# Fitting a minibinder to a bacterial hemerythrin-like domain

A phenylalanine was the most distinctive residue of this site, an aromatic ring set among the isoleucines, alanines and acidic side chains of a helical surface. The target was a bacterial hemerythrin-like domain-containing protein, and the binder was a 91-residue miniprotein. Every structure and binding effect described here was computed, and none was measured.

Target sequence: MPAMNSDIKFTINAAFFQEIKEDHQHINELRDKLGALMAEPAALGNHCRRFKRLLAEFRDQLAFHFTLEEAYGYFEDALEGTPWLHGRAGQLRSEHEALYLQLSAIAEKAQDISIDDSSLLEEIAAQYSSFCAAFHSHEKAEMKLILEAMNQDFGEGE

Starting binder sequence: SSAAGAVLRGLQRELREQAEEIEATDLSEEEKMERKIRNVLRAAAKLVLRAGVGATEEQEELLRFVEEQYGPDVAEAAREVIDIYKRPKSA

In silico complex, binder last:
């Protein structure tokens, strides 16, 4: 049997990375499906059960995604050479709880809707749009952080 | 114990069934182990999400099950996933 302890730690890291990659794919699929429902508010009332299910799935997938990112070390390898970025990384990491709670509150409110409750549906649609903007901003800031960490030439130029 | 225990037993059954399905594939032994570990990480998160952070006994029982099946390093990875949910909240 090969050296199981050293191989197993590599395999654990690969498992984290692969699950995080698949989480991004699943989240994008859920966003697309929810976006299609939100594009036609009248159709949303007709598909209320599917909407509720997709929101709950998104909430759970987001929690799992953030948990894996944080357990995997939340970009620590990418930031090893850029300690001045660690404060920003910590701030972005701290946003995970708020984003999860925001989506969770929307999903919980959605459980109360009925087919004929257009006022509640409009309120939930607005809250979901606000969440999507916040989540998109978070994703952009994460990408910017990683790109800045990889562009070390400025840090060594002087 | 009844609701959290039922979640735990369901997850243990899922892990056993998934491991059997993985073993039946033609994947390499490394790929088989990676997939099993992925399922363990997912089960750890599901336990906390479905049974709650307060289901401490069930969490330790899952971790013991994982340690017996996959060793202490995999169990520690699963514990890291569970522990994320137990961190003090920031304002």
């Amino acid at each position: 049997m090969p050296a199981m302890n050293s191989d197993i730690k590599f395999t654990i890291n690969a498992a984290f990375f692969q699950e995080i990659k698949e989480d991004h794919q699943h989240i994008n699929e859920l966003r697309d499906k929810l976006g299609a429902l939100m594009a036609e508010p009248a159709a949303l009332g007709n598909h209320c059960r599917r909407f509720k299910r997709l929101l709950a799935e998104f909430r759970d997938q987001l929690a799992f995604h953030f948990t894996l990112e944080e357990a995997y070390g939340y970009f620590e390898d990418a930031l090893e050479g850029t300690p001045w970025l660690h404060g920003r990384a910590g701030q972005l990491r701290s946003e995970h709880e708020a984003l999860y709670l925001q989506l969770s509150a929307i999903a919980e409110k959605a459980q109360d809707i009925s087919i004929d409750d257009s006022s509640l549906l409009e309120e939930i649609a607005a809250q979901y749009s606000s969440f999507c903007a916040a989540f998109h901003s978070h994703e952009k800031a994460e990408m910017k952080l990683i790109l800045e960490a990889m562009n070390q030439d400025f840090g060594e130029g002087e | 114990s009844s609701a959290a225990g039922a979640v735990l037993r369901g997850l243990q059954r899922e892990l056993r069934e998934q491991a059997e399905e993985i073993e039946a594939t033609d994947l390499s032994e490394e790929e088989k182990m990676e997939r099993k570990i992925r399922n363990v990480l997912r089960a750890a998160a599901k336990l906390v999400l479905r049974a709650g952070v307060g289901a401490t006994e069930e969490q330790e029982e899952l971790l013991r099950f994982v340690e017996e099946q996959y060793g202490p390093d995999v169990a520690e990875a699963a514990r890291e996933v569970i522990d994320i949910y137990k961190r003090p909240k920031s304002a």

That phenylalanine was the target's F16. In the starting model, the binder's helix 2 lay along the target's T11, A15, F16 and E19 and reached across to F64. The binder's helix 4 ran from the target's I8 and I12, past F16, to T67, E70 and A71. Each mutant carried one swap in the binder and was compared with the best design so far.

## 1. L41->V

With L41->V, the binder was predicted to bind the target far less avidly. The original leucine, on helix 2, rested against the target's A15 and F16. The valine mutant could not be placed reliably on the target, so it offered no new contacts to examine. Valine is shorter than leucine and branches next to the backbone, which suits a helix less well. Lost reach was a plausible cause, and the leucine stayed.

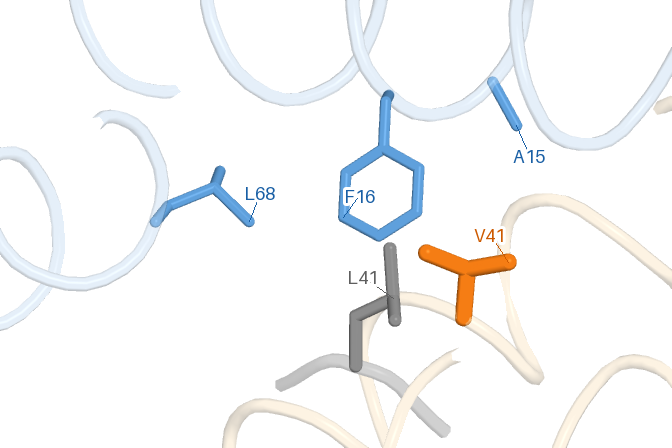
Binder swap L41->V beside the target's A15, F16 and L68, with the old side chain in gray, the new one in orange and the target's residues in blue. These views use one predicted model apiece and draw its polar contacts as dashes; the text follows the consensus of the predictions, so the two can differ.

## 2. R38->P

The bottom line on R38->P was much poorer predicted binding. This helix 2 arginine had lain along the target's A15, Q18 and E19 and formed salt bridges with E19 and E22. With proline, the model found no dependable binding arrangement. Proline carries no charge, lacks the backbone hydrogen that a helix needs and tends to kink it. Either the missing salt bridges or a disturbed helix could have been responsible, and this mutant could not separate them. The arginine was kept.

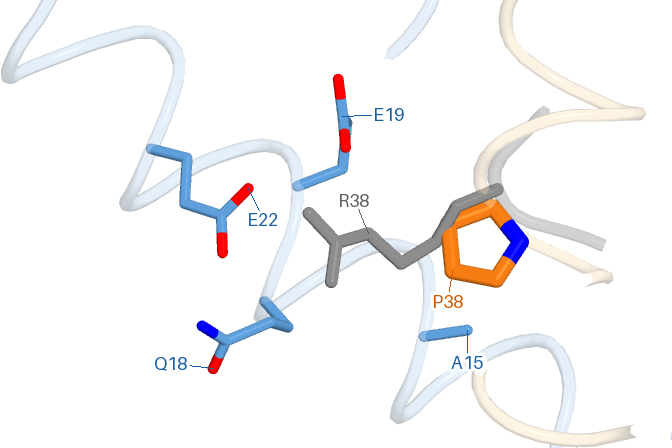
Binder swap R38->P with the target's A15, Q18, E19 and E22.

## 3. E34->R

Relative to the best design so far, still the starting one, E34->R was expected to bind far worse. The glutamate, one turn before R38 on helix 2, touched the target's A14 and A15 and had no salt bridge to the target. The mutant's position on the target was too uncertain to read contacts from. The swap reversed a charge and added bulk beside the binder's own R38, but the old contacts did not explain so large a drop. It was discarded.

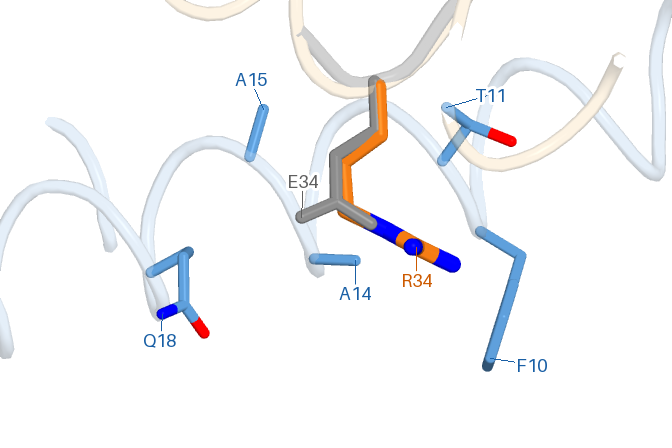
Binder swap E34->R, with the mutant laid onto the earlier design's pose, beside the target's F10, T11, A14, A15 and Q18.

## 4. L41->T

The swap L41->T seemed to hurt binding severely in the prediction. Where leucine had met the target's A15 and F16, threonine left the complex without a trustworthy model. Threonine has roughly the shape of valine, with a hydroxyl in place of one methyl. Since the polar and nonpolar versions both fared badly, their short, branched shape looked like the shared problem. Leucine again remained.

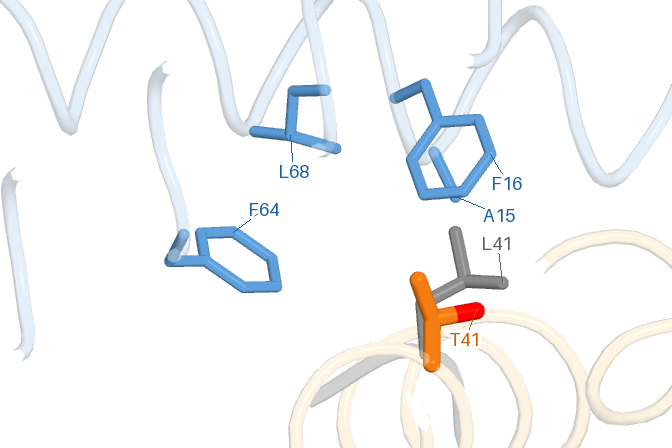
Binder swap L41->T among the target's A15, F16, F64 and L68.

## 5. E34->N

With E34->N, the modelled binder held the target far less avidly. Glutamate had sat against the target's A14 and A15, whereas asparagine only grazed them and T11. Asparagine is one carbon shorter, uncharged and less inclined to form a helix. Thinner contact may have contributed, although length could not be the whole story, because the long arginine had also done badly. The swap was dropped.

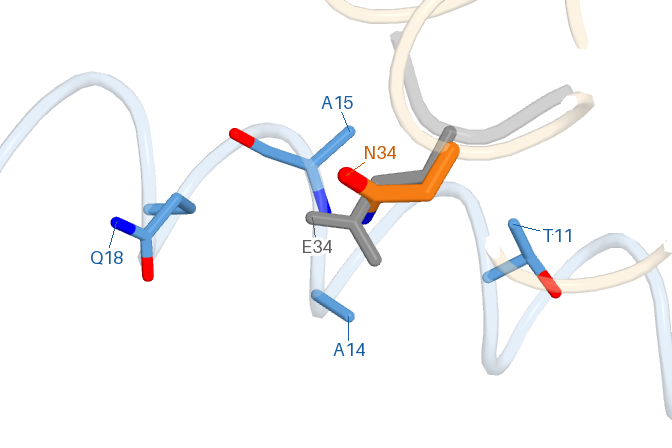
Binder swap E34->N near the target's T11, A14, A15 and Q18.

## 6. R42->H

For R42->H, the computed verdict was poorer binding. The arginine on helix 2 had done two jobs, pairing its charge with the target's E19 and leaning on F64. Histidine kept the F64 contact but lost the salt bridge. As histidine is shorter and mostly uncharged at neutral pH, the likely lesson was that this position needed a positive group able to reach E19. R42 was retained.

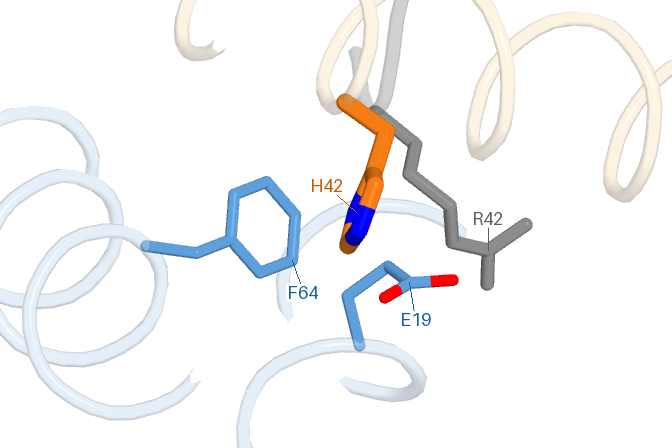
Binder swap R42->H with the target's E19 and F64.

## 7. E34->K

Compared with the best design so far, E34->K was predicted to bind worse, though the drop was smaller than with arginine or asparagine. Lysine touched the target's A14 and A15 just as glutamate had, so the contacts did not account for the loss. Glutamate may have helped steady a helix that also carried R38 and R42, but that remained a guess. The starting design stood.

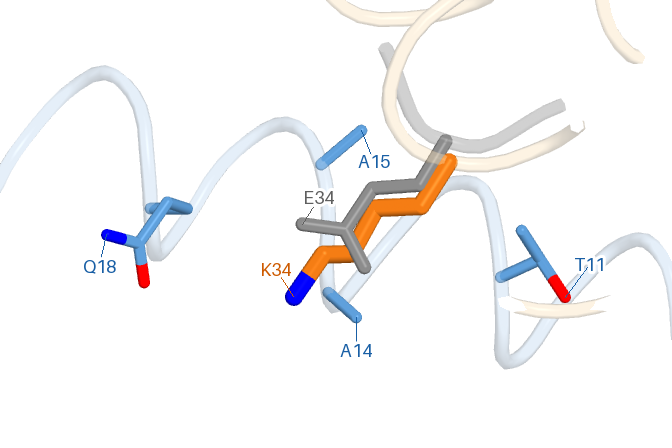
Binder swap E34->K alongside the target's T11, A14, A15 and Q18.

## 8. L41->F

The swap L41->F appeared to help predicted binding greatly. Phenylalanine kept leucine's contacts with the target's A15 and F16 and extended to L68. The larger ring probably filled nonpolar space between the target's helices, a reading consistent with the poor showing of the smaller valine and threonine.

The surrounding interface shifted too. The binder's L49 met the target's D60, its E80 met A71, and its Y85 met A63. Meanwhile, Y85 lost its hydrogen bond to the target's T67, and the binder's R38 no longer lay snugly against E19. The modelled gain came despite those losses, and this mutant became the best design so far.

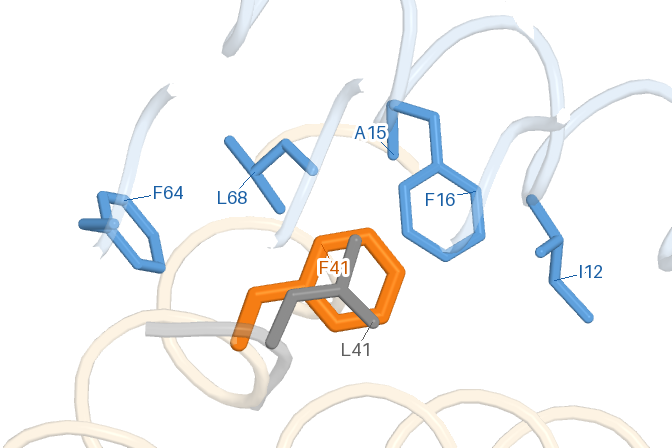
Binder swap L41->F among the target's I12, A15, F16, F64 and L68.

## 9. P88->F

With P88->F added, the binder was expected to bind the target more avidly. The proline, near the end of helix 4, had touched only the target's Y100. Phenylalanine kept that contact and also reached A63, F66, E70 and H96. A broad ring seemed well matched to this partly aromatic patch, though removing proline may also have freed the backbone. Elsewhere, the binder's R38 settled back against the target's E19, and its terminal A91 met L101. The swap was carried forward along with F41.

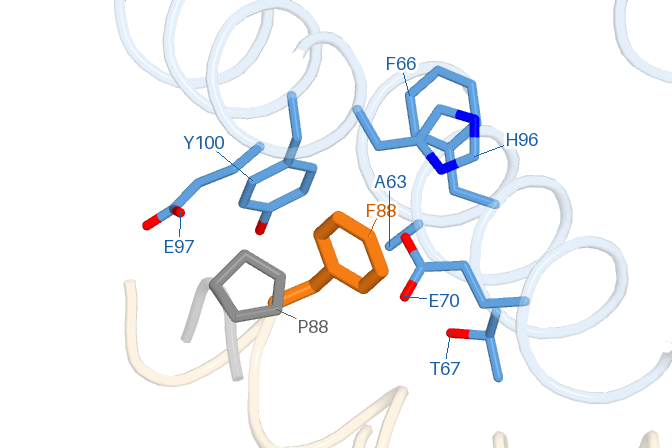
Binder swap P88->F with the target's A63, F66, T67, E70, H96, E97 and Y100.

## 10. F88->I

The upshot of F88->I was essentially unchanged predicted binding. Isoleucine held on to the target's A63, F66 and Y100 but gave up E70 and H96. Next door, the binder's R87 gained a salt bridge with the target's E97, and its K89 came against A63 and Y100, which may have compensated. An aromatic ring was thus apparently optional here, since another sizeable hydrophobic side chain served as well. With nothing gained, F88 stayed.

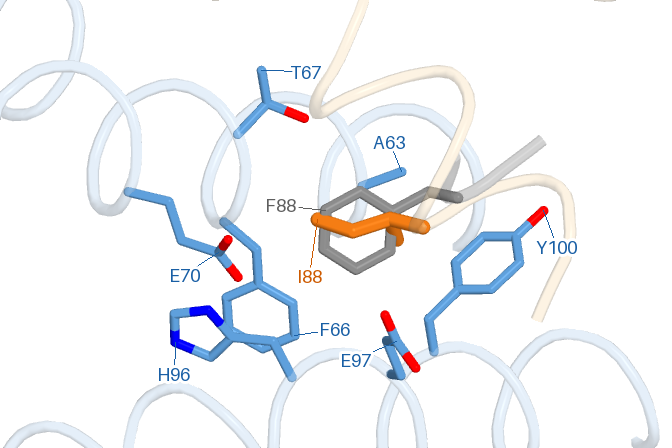
Binder swap F88->I beside the target's A63, F66, T67, E70, H96, E97 and Y100.

## 11. D73->E

Against the best design so far, D73->E was computed to bind about the same. Aspartate and glutamate both touched the target's I8 from this early position in helix 4. The swap preserved the charge, and the extra carbon found no new partner. Farther away, the binder's F41 picked up the target's F64, and its K89 formed a hydrogen bond with Y100, without an evident net benefit. D73 was left in place.

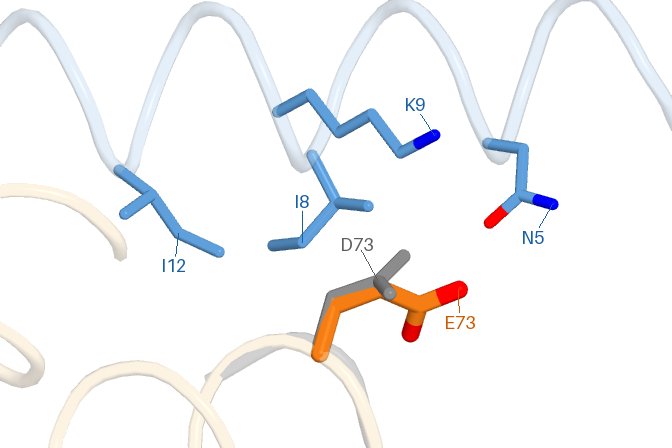
Binder swap D73->E near the target's N5, I8, K9 and I12.

## 12. E34->K

Made on the design carrying F41 and F88, E34->K seemed not to matter for predicted binding. Glutamate by then touched the target's Q18 as well as A14 and A15, while lysine touched only A14. The same swap had been costly in the starting design, even with its contacts intact. One interpretation was that a better-anchored binder depended less on this position. The glutamate was kept.

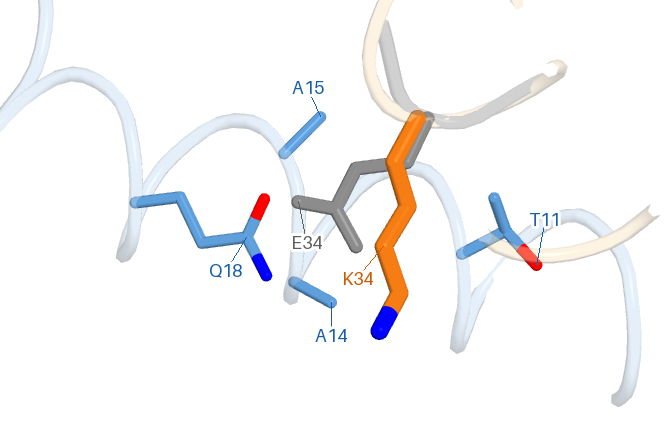
Binder swap E34->K with the target's T11, A14, A15 and Q18.

## 13. E34->R

With E34->R on that same background, the modelled binder held the target much as before. Arginine preserved glutamate's contacts with the target's A14, A15 and Q18 and added a hydrogen bond to Q18. The binder's Y85 also gained one to the backbone of the target's D60. Such bonds often replace ones made to water, which might explain the lack of gain. The swap was not adopted, but its contrast with the third mutant showed how much a result could depend on the rest of the design.

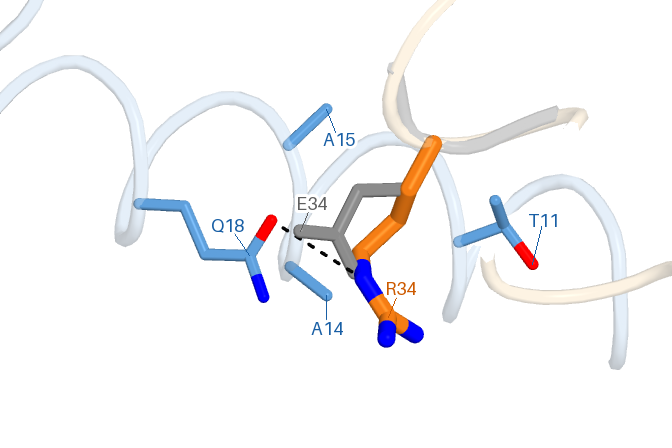
Binder swap E34->R next to the target's T11, A14, A15 and Q18.

## 14. E34->I

In sum, E34->I left predicted binding about where it was. Isoleucine covered the target's A14 and A15 but lost Q18, which gained a hydrogen bond from the binder's R38. Acidic, basic and nonpolar side chains had now performed alike on this background, suggesting that the two alanines imposed little chemical preference. E34 remained.

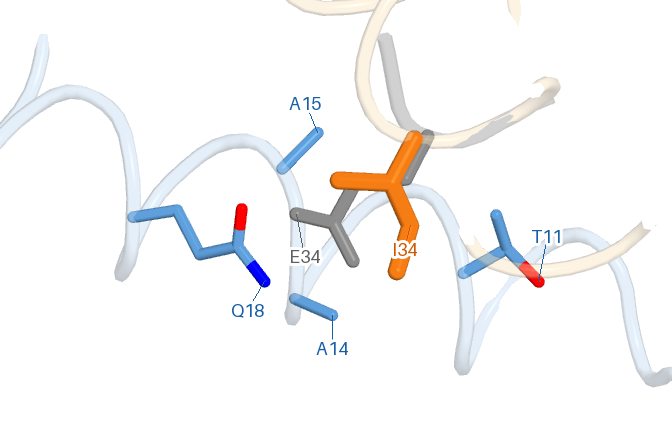
Binder swap E34->I by the target's T11, A14, A15 and Q18.

## 15. A77->Y

Relative to the best design so far, A77->Y was expected to bind much the same. The helix 4 alanine touched the target's F16, and tyrosine reached I12 as well. However, the binder's F41 lost its contact with the target's A15. The added bulk may simply have traded one contact for another in an already occupied region. The alanine stayed.

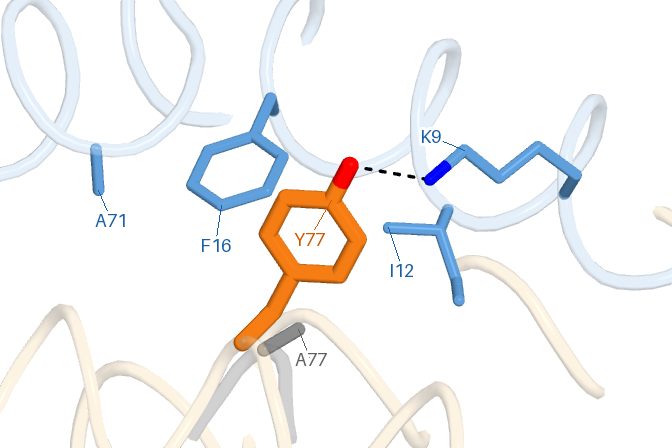
Binder swap A77->Y with the target's K9, I12, F16 and A71.

## The final design

The best design overall was the ninth mutant, which carried L41->F and P88->F. It was predicted to bind far better than the starting design, and its interface was modelled with confidence.

Final binder sequence: SSAAGAVLRGLQRELREQAEEIEATDLSEEEKMERKIRNVFRAAAKLVLRAGVGATEEQEELLRFVEEQYGPDVAEAAREVIDIYKRFKSA

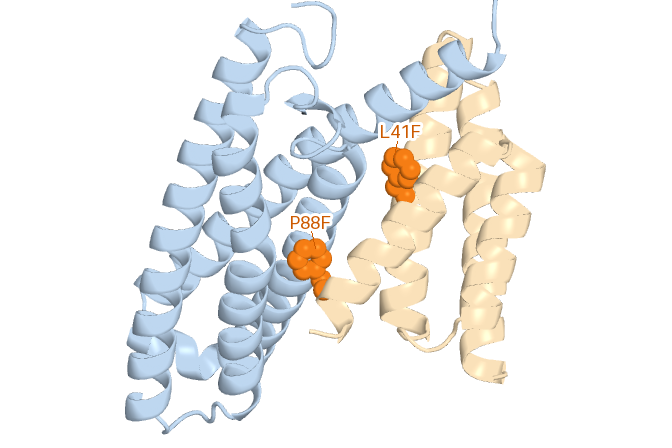
The whole final complex, with the target in pale blue, the binder in pale orange and the side chains that differ from the start as orange spheres.

## What the predictions favored

Above all, the predictions favored a large hydrophobic side chain at binder position 41, against the target's A15, F16 and L68, with phenylalanine the best of those tried. They also favored phenylalanine or isoleucine at binder position 88, facing the target's A63, F66 and Y100. The binder's M33, I37, V74, V81, I84 and Y85 supplied much of the remaining contact, but were never varied.

Beside this nonpolar center, the models favored keeping the binder's R38 and R42, both paired with the target's E19. The evidence for charge was clearer at 42, since proline confounded the test at 38. With both phenylalanines present, binder positions 34, 73 and 77 tolerated the swaps tried without rewarding them.

The choices to avoid, by these predictions, were short branched residues at binder position 41, proline at 38, losing the salt bridge at 42, and replacing E34 in a design still lacking the two hydrophobic anchors.